# Reading a nanobody's interface with UPF0386 protein TM5383_01118

The surface this nanobody covers is a patch of strands and adjoining loops on UPF0386 protein TM5383_01118, from Rhodobacterales. It offers aromatic rings, acidic side chains and exposed backbone. All structures and binding changes here come from a computational model, not from measurement.

Target: MNAHATAERSFPCDLIKSRHPLNISKHEQRVLHELALGGSIHHERGENGKIYAVTCFTRAGHVLADCTLDVFLRLRKRRLIRSQNGQPYRASAKGIKAVRAQLNQR

Starting nanobody: QVQLVETGGGLVQTGGSLRLSCKASGRFFLAYSMGWFRQAPGKERDFVAKIGRQGRYTTYADSVKGRFTISRDNASNMVYLLMNNLKPEDTAVYYCAALSRGDVSITSPRDFDYWGQGTQVTVSS

This is the structural model for those sequences.
Amino acid sequence: MNAHATAERSFPCDLIKSRHPLNISKHEQRVLHELALGGSIHHERGENGKIYAVTCFTRAGHVLADCTLDVFLRLRKRRLIRSQNGQPYRASAKGIKAVRAQLNQR
Amino acid sequence: QVQLVETGGGLVQTGGSLRLSCKASGRFFLAYSMGWFRQAPGKERDFVAKIGRQGRYTTYADSVKGRFTISRDNASNMVYLLMNNLKPEDTAVYYCAALSRGDVSITSPRDFDYWGQGTQVTVSS
């Protein structure tokens, strides 16, 4: 039995050190990683204005199949990706930080 | 960016059929909606048909609805326009075009980013 309790060290920035603070699936992580390397997610809107389909390209132009519509919607809901003026989605600053935190946790 | 080359134009009798093909080369074909436009002598370039990136949404000019069918084969980077029941007023140079914006309502030629050189379709009486 270890009787010593370690004092809790608290930094606001440590929110990203836990294995679970981002709750990002492996597919979401791979998509964010490719976006950080210069990839993009191209969306298509239907007549009702809603996004019905997406295609994620790596920087080299290959399709990344991990980026299903469900993966895209979860990333957007968490603000890990962003678009300006209908342009393809890129990783947000939050998304880039999330990718870097996951790599450091390996 | 994408380069587009149309083939399949020619002379056909009224009531006939013709299939135009557009080969896209370059990267990112799946990033584009694809369209067909046509230009008769002395006229502006007019919208004919458009197909979305996944092939799910198609849009047609009223003058060709029921007669023309746009399709795409994303495995071979091809776009097609099947033209049935051709009329003399369908005579024009037909252009394949690529649109990087994802809004299915966009049909103006000024919004399309890349263009082929065109193929002549002539429909005789």

Numbering runs sequentially along each chain, not by an antibody scheme. Initially, the binder's CDR1 loop lies around target F57, CDR2 meets target H43, E44 and Y52, and CDR3 follows target R45 to E47. Every edit is to the binder, and each round is built on and compared with the best design so far.

## Round 1

Q: Do R53K and R101L compromise recognition of the target?

A: No, predicted recognition improves, and both carry forward. In CDR2, K53 keeps arginine's hydrogen bonds to target E44 and the H43 backbone. In CDR3, L101 rests against target G86, where arginine had no stable partner. Binder R27 gains a hydrogen bond to target H62, and binder Q54 engages target E44 and Y52. Either edit could be responsible.

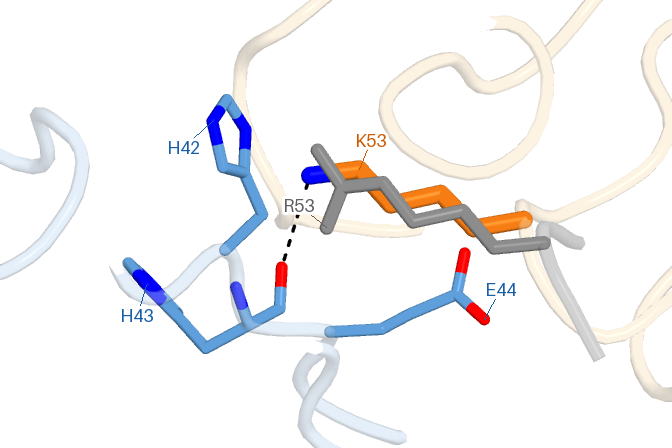
R53K beside target H42, H43 and E44, with the old side chain gray, the new one orange and target residues blue. Dashes in these pictures mark polar contacts in a single prediction; the text goes by what most predictions agree on, which may be fewer bonds.

## Round 2

Q: How do F28P and K53F affect affinity?

A: Predicted affinity falls sharply, and the binder cannot be placed reliably. F28 in CDR1 lay against target F57 and G61, and proline may distort that loop. Phenylalanine at 53 removes a positive charge beside acidic target E44.

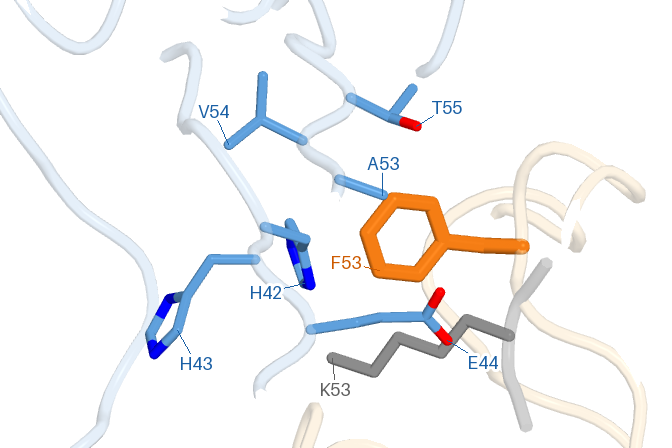
K53F with target H42, H43, E44 and T55.

## Round 3

Q: Do L101I and G102K damage the interface?

A: Yes, predicted binding suffers badly, with no dependable docking. Binder G102 hydrogen-bonds to target R45, backbone to backbone, and so close an approach may leave no room for lysine. Isoleucine could also disturb the contact with target G86.

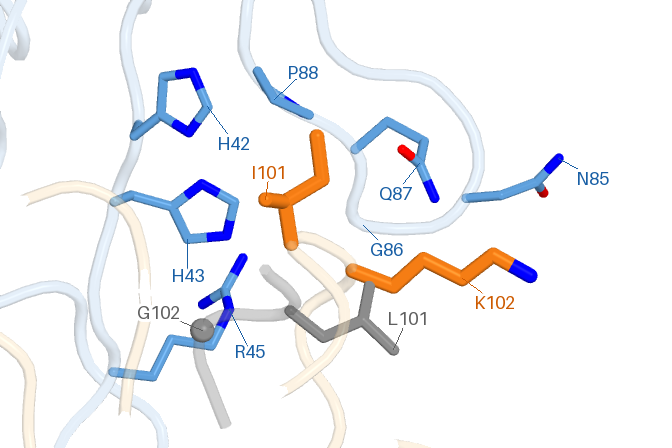
G102K and L101I, laid onto the earlier design's pose, near target R45 and G86.

## Round 4

Q: What do R27L and F28M do to binding?

A: Nothing notable; predicted binding holds steady, and neither is kept. L27 loses arginine's contact with target G61 and its hydrogen bond to H62. M28 covers target F57 and G61 as phenylalanine did, so a ring seems unnecessary there.

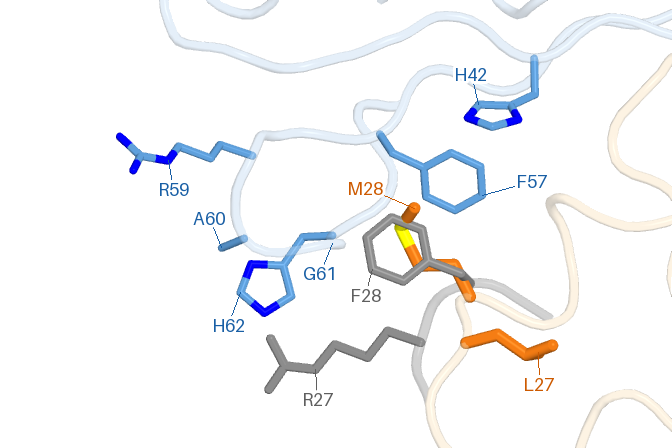
F28M and R27L near target F57, G61 and H62.

## Round 5

Q: With F28L and V104T, would the binder hold on more firmly?

A: No, about as firmly in the model, so neither is adopted. L28 also reaches target F57 and G61. In CDR3, valine sat against target E44, G46 and E47, while the more polar threonine only grazes R45 to E47. Binder R27 loses its bond to target H62, at no evident net cost.

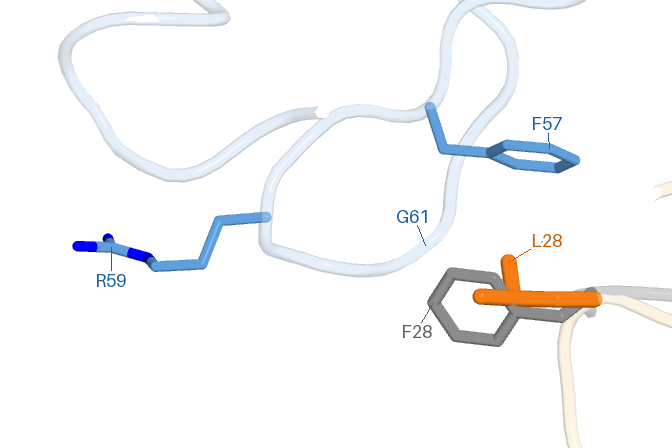
F28L beside target F57, R59 and G61.

## Round 6

Q: Do L30I, G52I and Q54N compromise recognition?

A: Yes, predicted recognition is severely compromised, and no convincing complex emerges. Binder L30 only brushed target F57. Binder G52 lay near target E44, where isoleucine may crowd the fit. Q54 bonded to target E44 through backbone and leaned on Y52 and A53, which the shorter asparagine might miss.

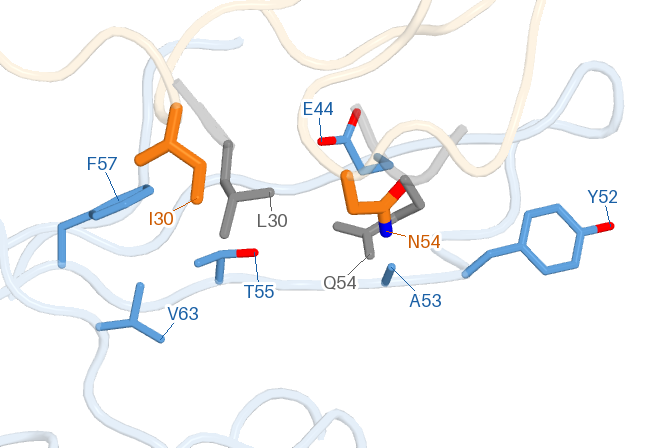
Q54N and L30I with target E44, Y52, A53 and F57.

## Round 7

Q: What is the effect of L30F, S33Y and Y57R on affinity?

A: Computed affinity drops steeply, leaving the binding position uncertain. Binder L30 and S33 lightly touched target F57 and E44, respectively, and rings may be too bulky there. Binder Y57 spread across target G46, E47 and Y52, a fit that flexible arginine may not reproduce.

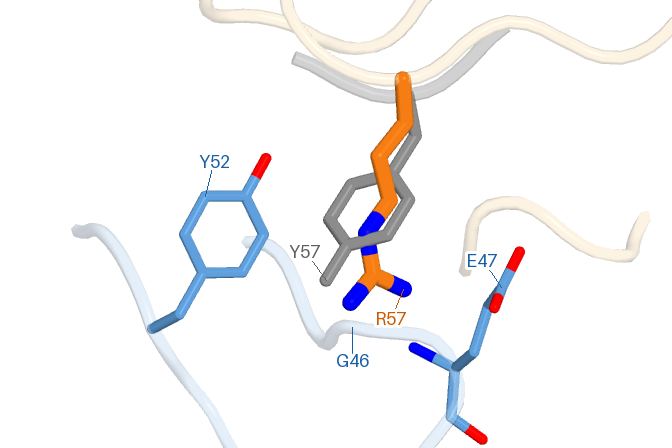
Y57R, laid onto the earlier design's pose, beside target G46, E47 and Y52.

## Round 8

Q: Do R27L and L101I harm the interface?

A: Yes, predicted binding suffers. L27 again gives up target G61 and H62, and I101 loses target G86. Since R27L was tolerated alongside F28M, suspicion falls on isoleucine, which branches closer to the backbone than leucine. The complex still forms in the model, pointing to G102K as round 3's larger problem.

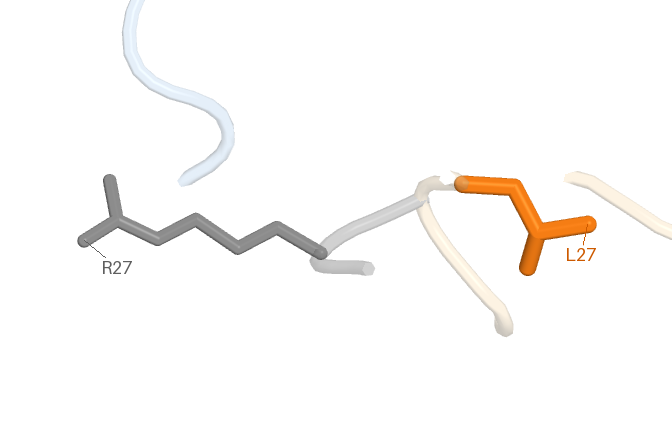
R27L, with the old binder laid onto the new pose and no target residue close enough to draw.

## Round 9

Q: What do S33N, Y57L and G102W do to binding?

A: They greatly weaken predicted binding, and the binder finds no settled position. Asparagine adds bulk near target E44, leucine removes the ring that met target Y52, and tryptophan may obstruct the backbone bond to target R45. Their contributions cannot be separated.

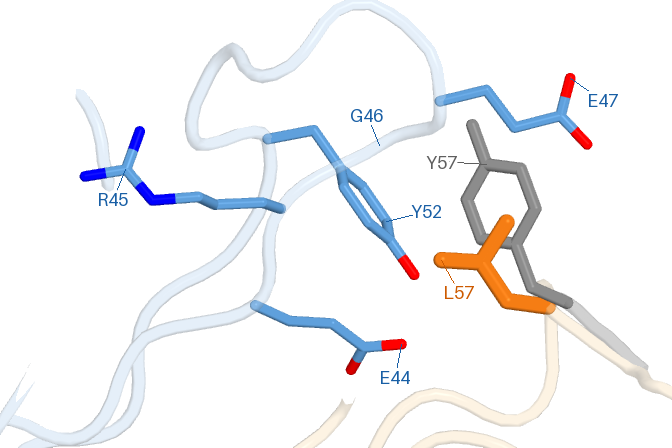
Y57L near target G46, E47 and Y52.

## Round 10

Q: Would L30R, S100K and S105T give a firmer hold?

A: Yes, the predicted hold is firmer, and all three carry forward. K100 reaches target H42 and P88, where serine had no lasting contact. T105 now brushes target E47, while R30 stays peripheral, near target F57 and V63. Binder V104 gains a backbone bond with target R45. Broader CDR3 contact plausibly explains the gain.

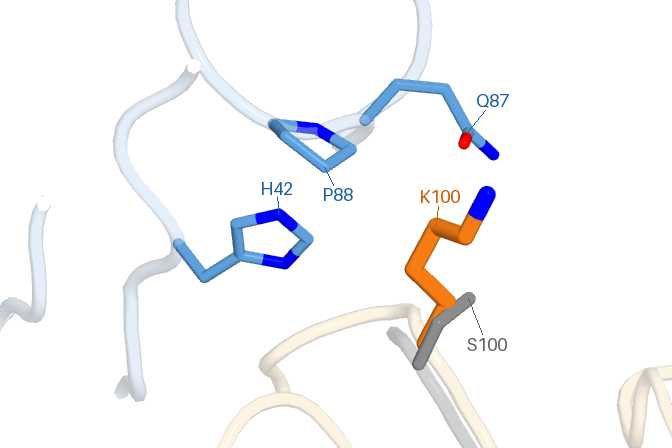
S100K with target H42, Q87 and P88.

## Round 11

Q: Do F28N and K53W impair recognition?

A: Yes, severely, according to the model, which yields no trustworthy arrangement. Short, polar asparagine may cover target F57 and G61 poorly. As in round 2, a ring replaces the lysine that bonded to target H43 and E44, again alongside an edit at 28.

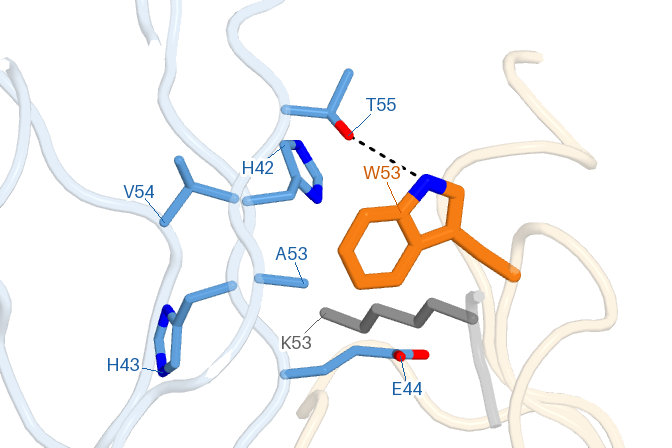
K53W near target H42, H43, E44 and T55.

## Round 12

Q: How does affinity respond to F28K and S33G?

A: Predicted affinity increases, and both are kept. K28 still lies against target F57 and G61, presumably using its hydrocarbon stem. G33 gives up the hydrogen bond that serine was making to target E44. The contacts do not explain this gain.

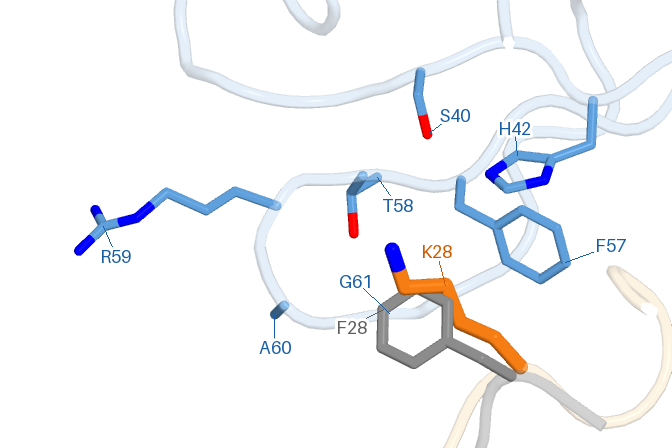
F28K beside target H42, F57 and G61.

## Round 13

Q: Do A31I and L101Y damage the interface?

A: Yes, modelled binding suffers heavily, and the docking becomes unreliable. Binder A31 nestled against target H42 and F57, while L101 met target G86 and Q87. Both replacements are larger, so either may overfill its space.

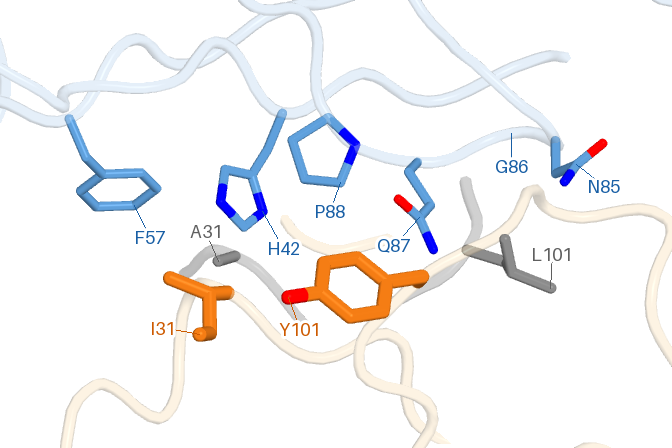
L101Y and A31I with target H42, F57, G86 and Q87.

## Round 14

Q: What do K53R and K100S do to binding?

A: These reversions weaken predicted binding. R53 keeps lysine's bonds to target H43 and E44, but S100 loses target P88. Binder Q54 lets go of target E44 and Y52, and binder R27 loses its bond to the target A60 backbone. A new contact between binder V104 and target Y52 apparently cannot compensate.

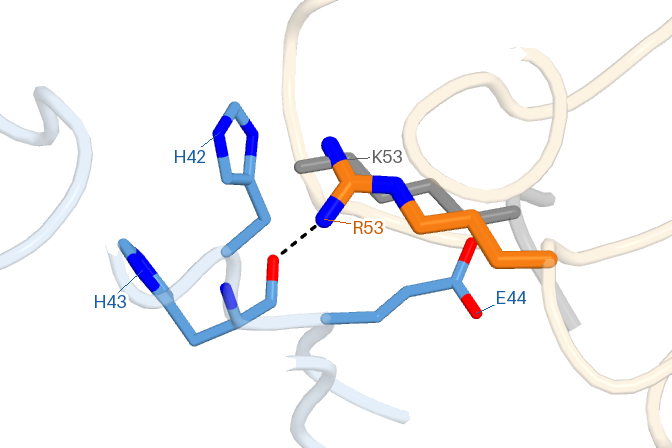
K53R beside target H42, H43 and E44.

## Round 15

Q: With L99I and K100T, would the binder grip more firmly?

A: Yes, more firmly by prediction, and both carry forward. T100 retains the contact with target P88, so that contact needs no positive charge. Neither leucine nor isoleucine at 99 consistently touches the target. These β-branched residues might steady CDR3, but the contacts leave the gain unexplained.

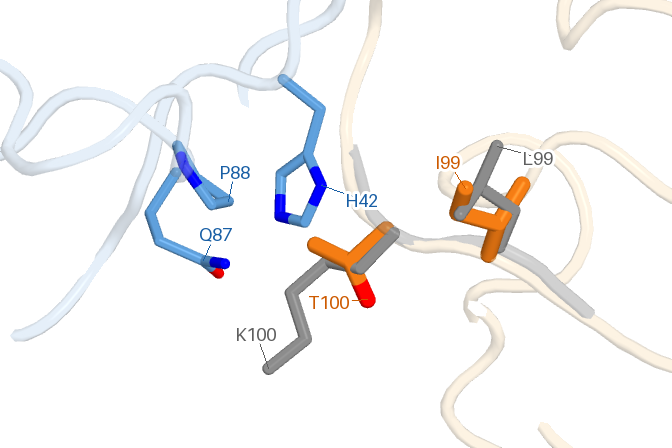
K100T and L99I near target H42, Q87 and P88.

## Round 16

Q: Do R30Y and G52S compromise recognition?

A: Yes, predicted recognition declines. Y30 skims target T55, F57 and V63 just as arginine did. S52 lightly touches target Y52 as well as E44, while binder Q54 loses its contact with that tyrosine. Even a small side chain at 52 may nudge CDR2 out of place.

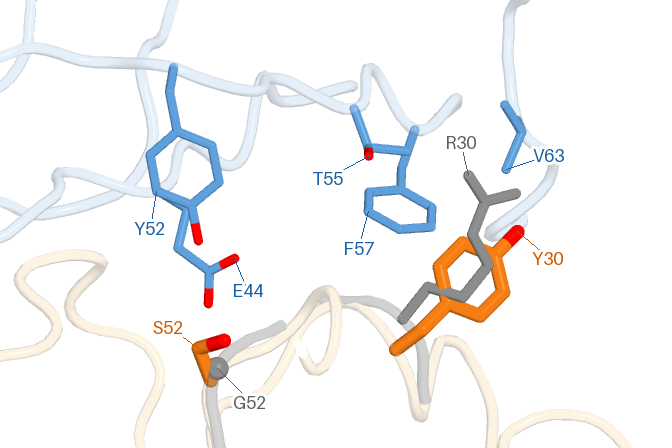
R30Y and G52S with target E44, Y52, F57 and V63.

## Round 17

Q: What effect do K28N and G102T have on affinity?

A: Expected affinity decreases greatly, with no credible placement of the binder. Asparagine again shortens the side chain facing target F57 and G61, and threonine adds a branch where glycine bonded to target R45. Either could be the cause.

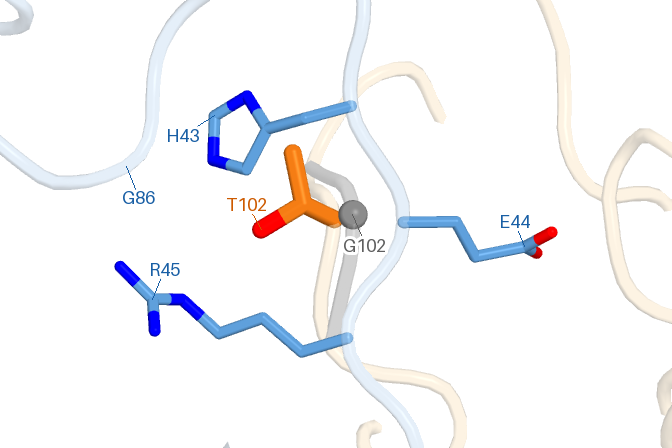
G102T beside target H43, E44, R45 and G86.

## What this target wants

The best design overall comes from round 15. It carries F28K, L30R, S33G, R53K, L99I, S100T, R101L and S105T, and is predicted to bind far better than the start, with a confidently modelled interface.

Final nanobody: QVQLVETGGGLVQTGGSLRLSCKASGRKFRAYGMGWFRQAPGKERDFVAKIGKQGRYTTYADSVKGRFTISRDNASNMVYLLMNNLKPEDTAVYYCAAITLGDVTITSPRDFDYWGQGTQVTVSS

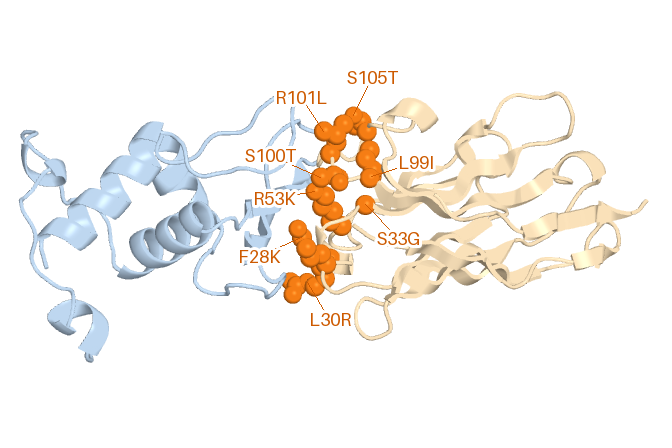
The final complex, with the target pale blue, the binder pale orange and side chains that differ from the start as orange spheres.

The predictions favor a binder that follows target H43 to E47 closely. Binder K53 and Q54 supply hydrogen bonds at target H43 and E44, while binder G102 and V104 pair with the R45 backbone. Binder Q54, R56 and the ring of Y57 gather around target Y52.

On one flank, they favor a small residue at binder position 31 and a side chain with ample hydrocarbon at 28, both against target F57. Binder R27 bonds to the target A60 backbone but seems replaceable. On the other flank, they favor threonine or lysine at 100 against target P88, and leucine at 101 against target G86 and Q87.

They disfavor replacing binder glycines 52 and 102 or Y57, adding bulk at 31 or 33, rings at 30 or 53, proline or asparagine at 28, and isoleucine or tyrosine at 101. These edits always came with others, so each warning remains an inference.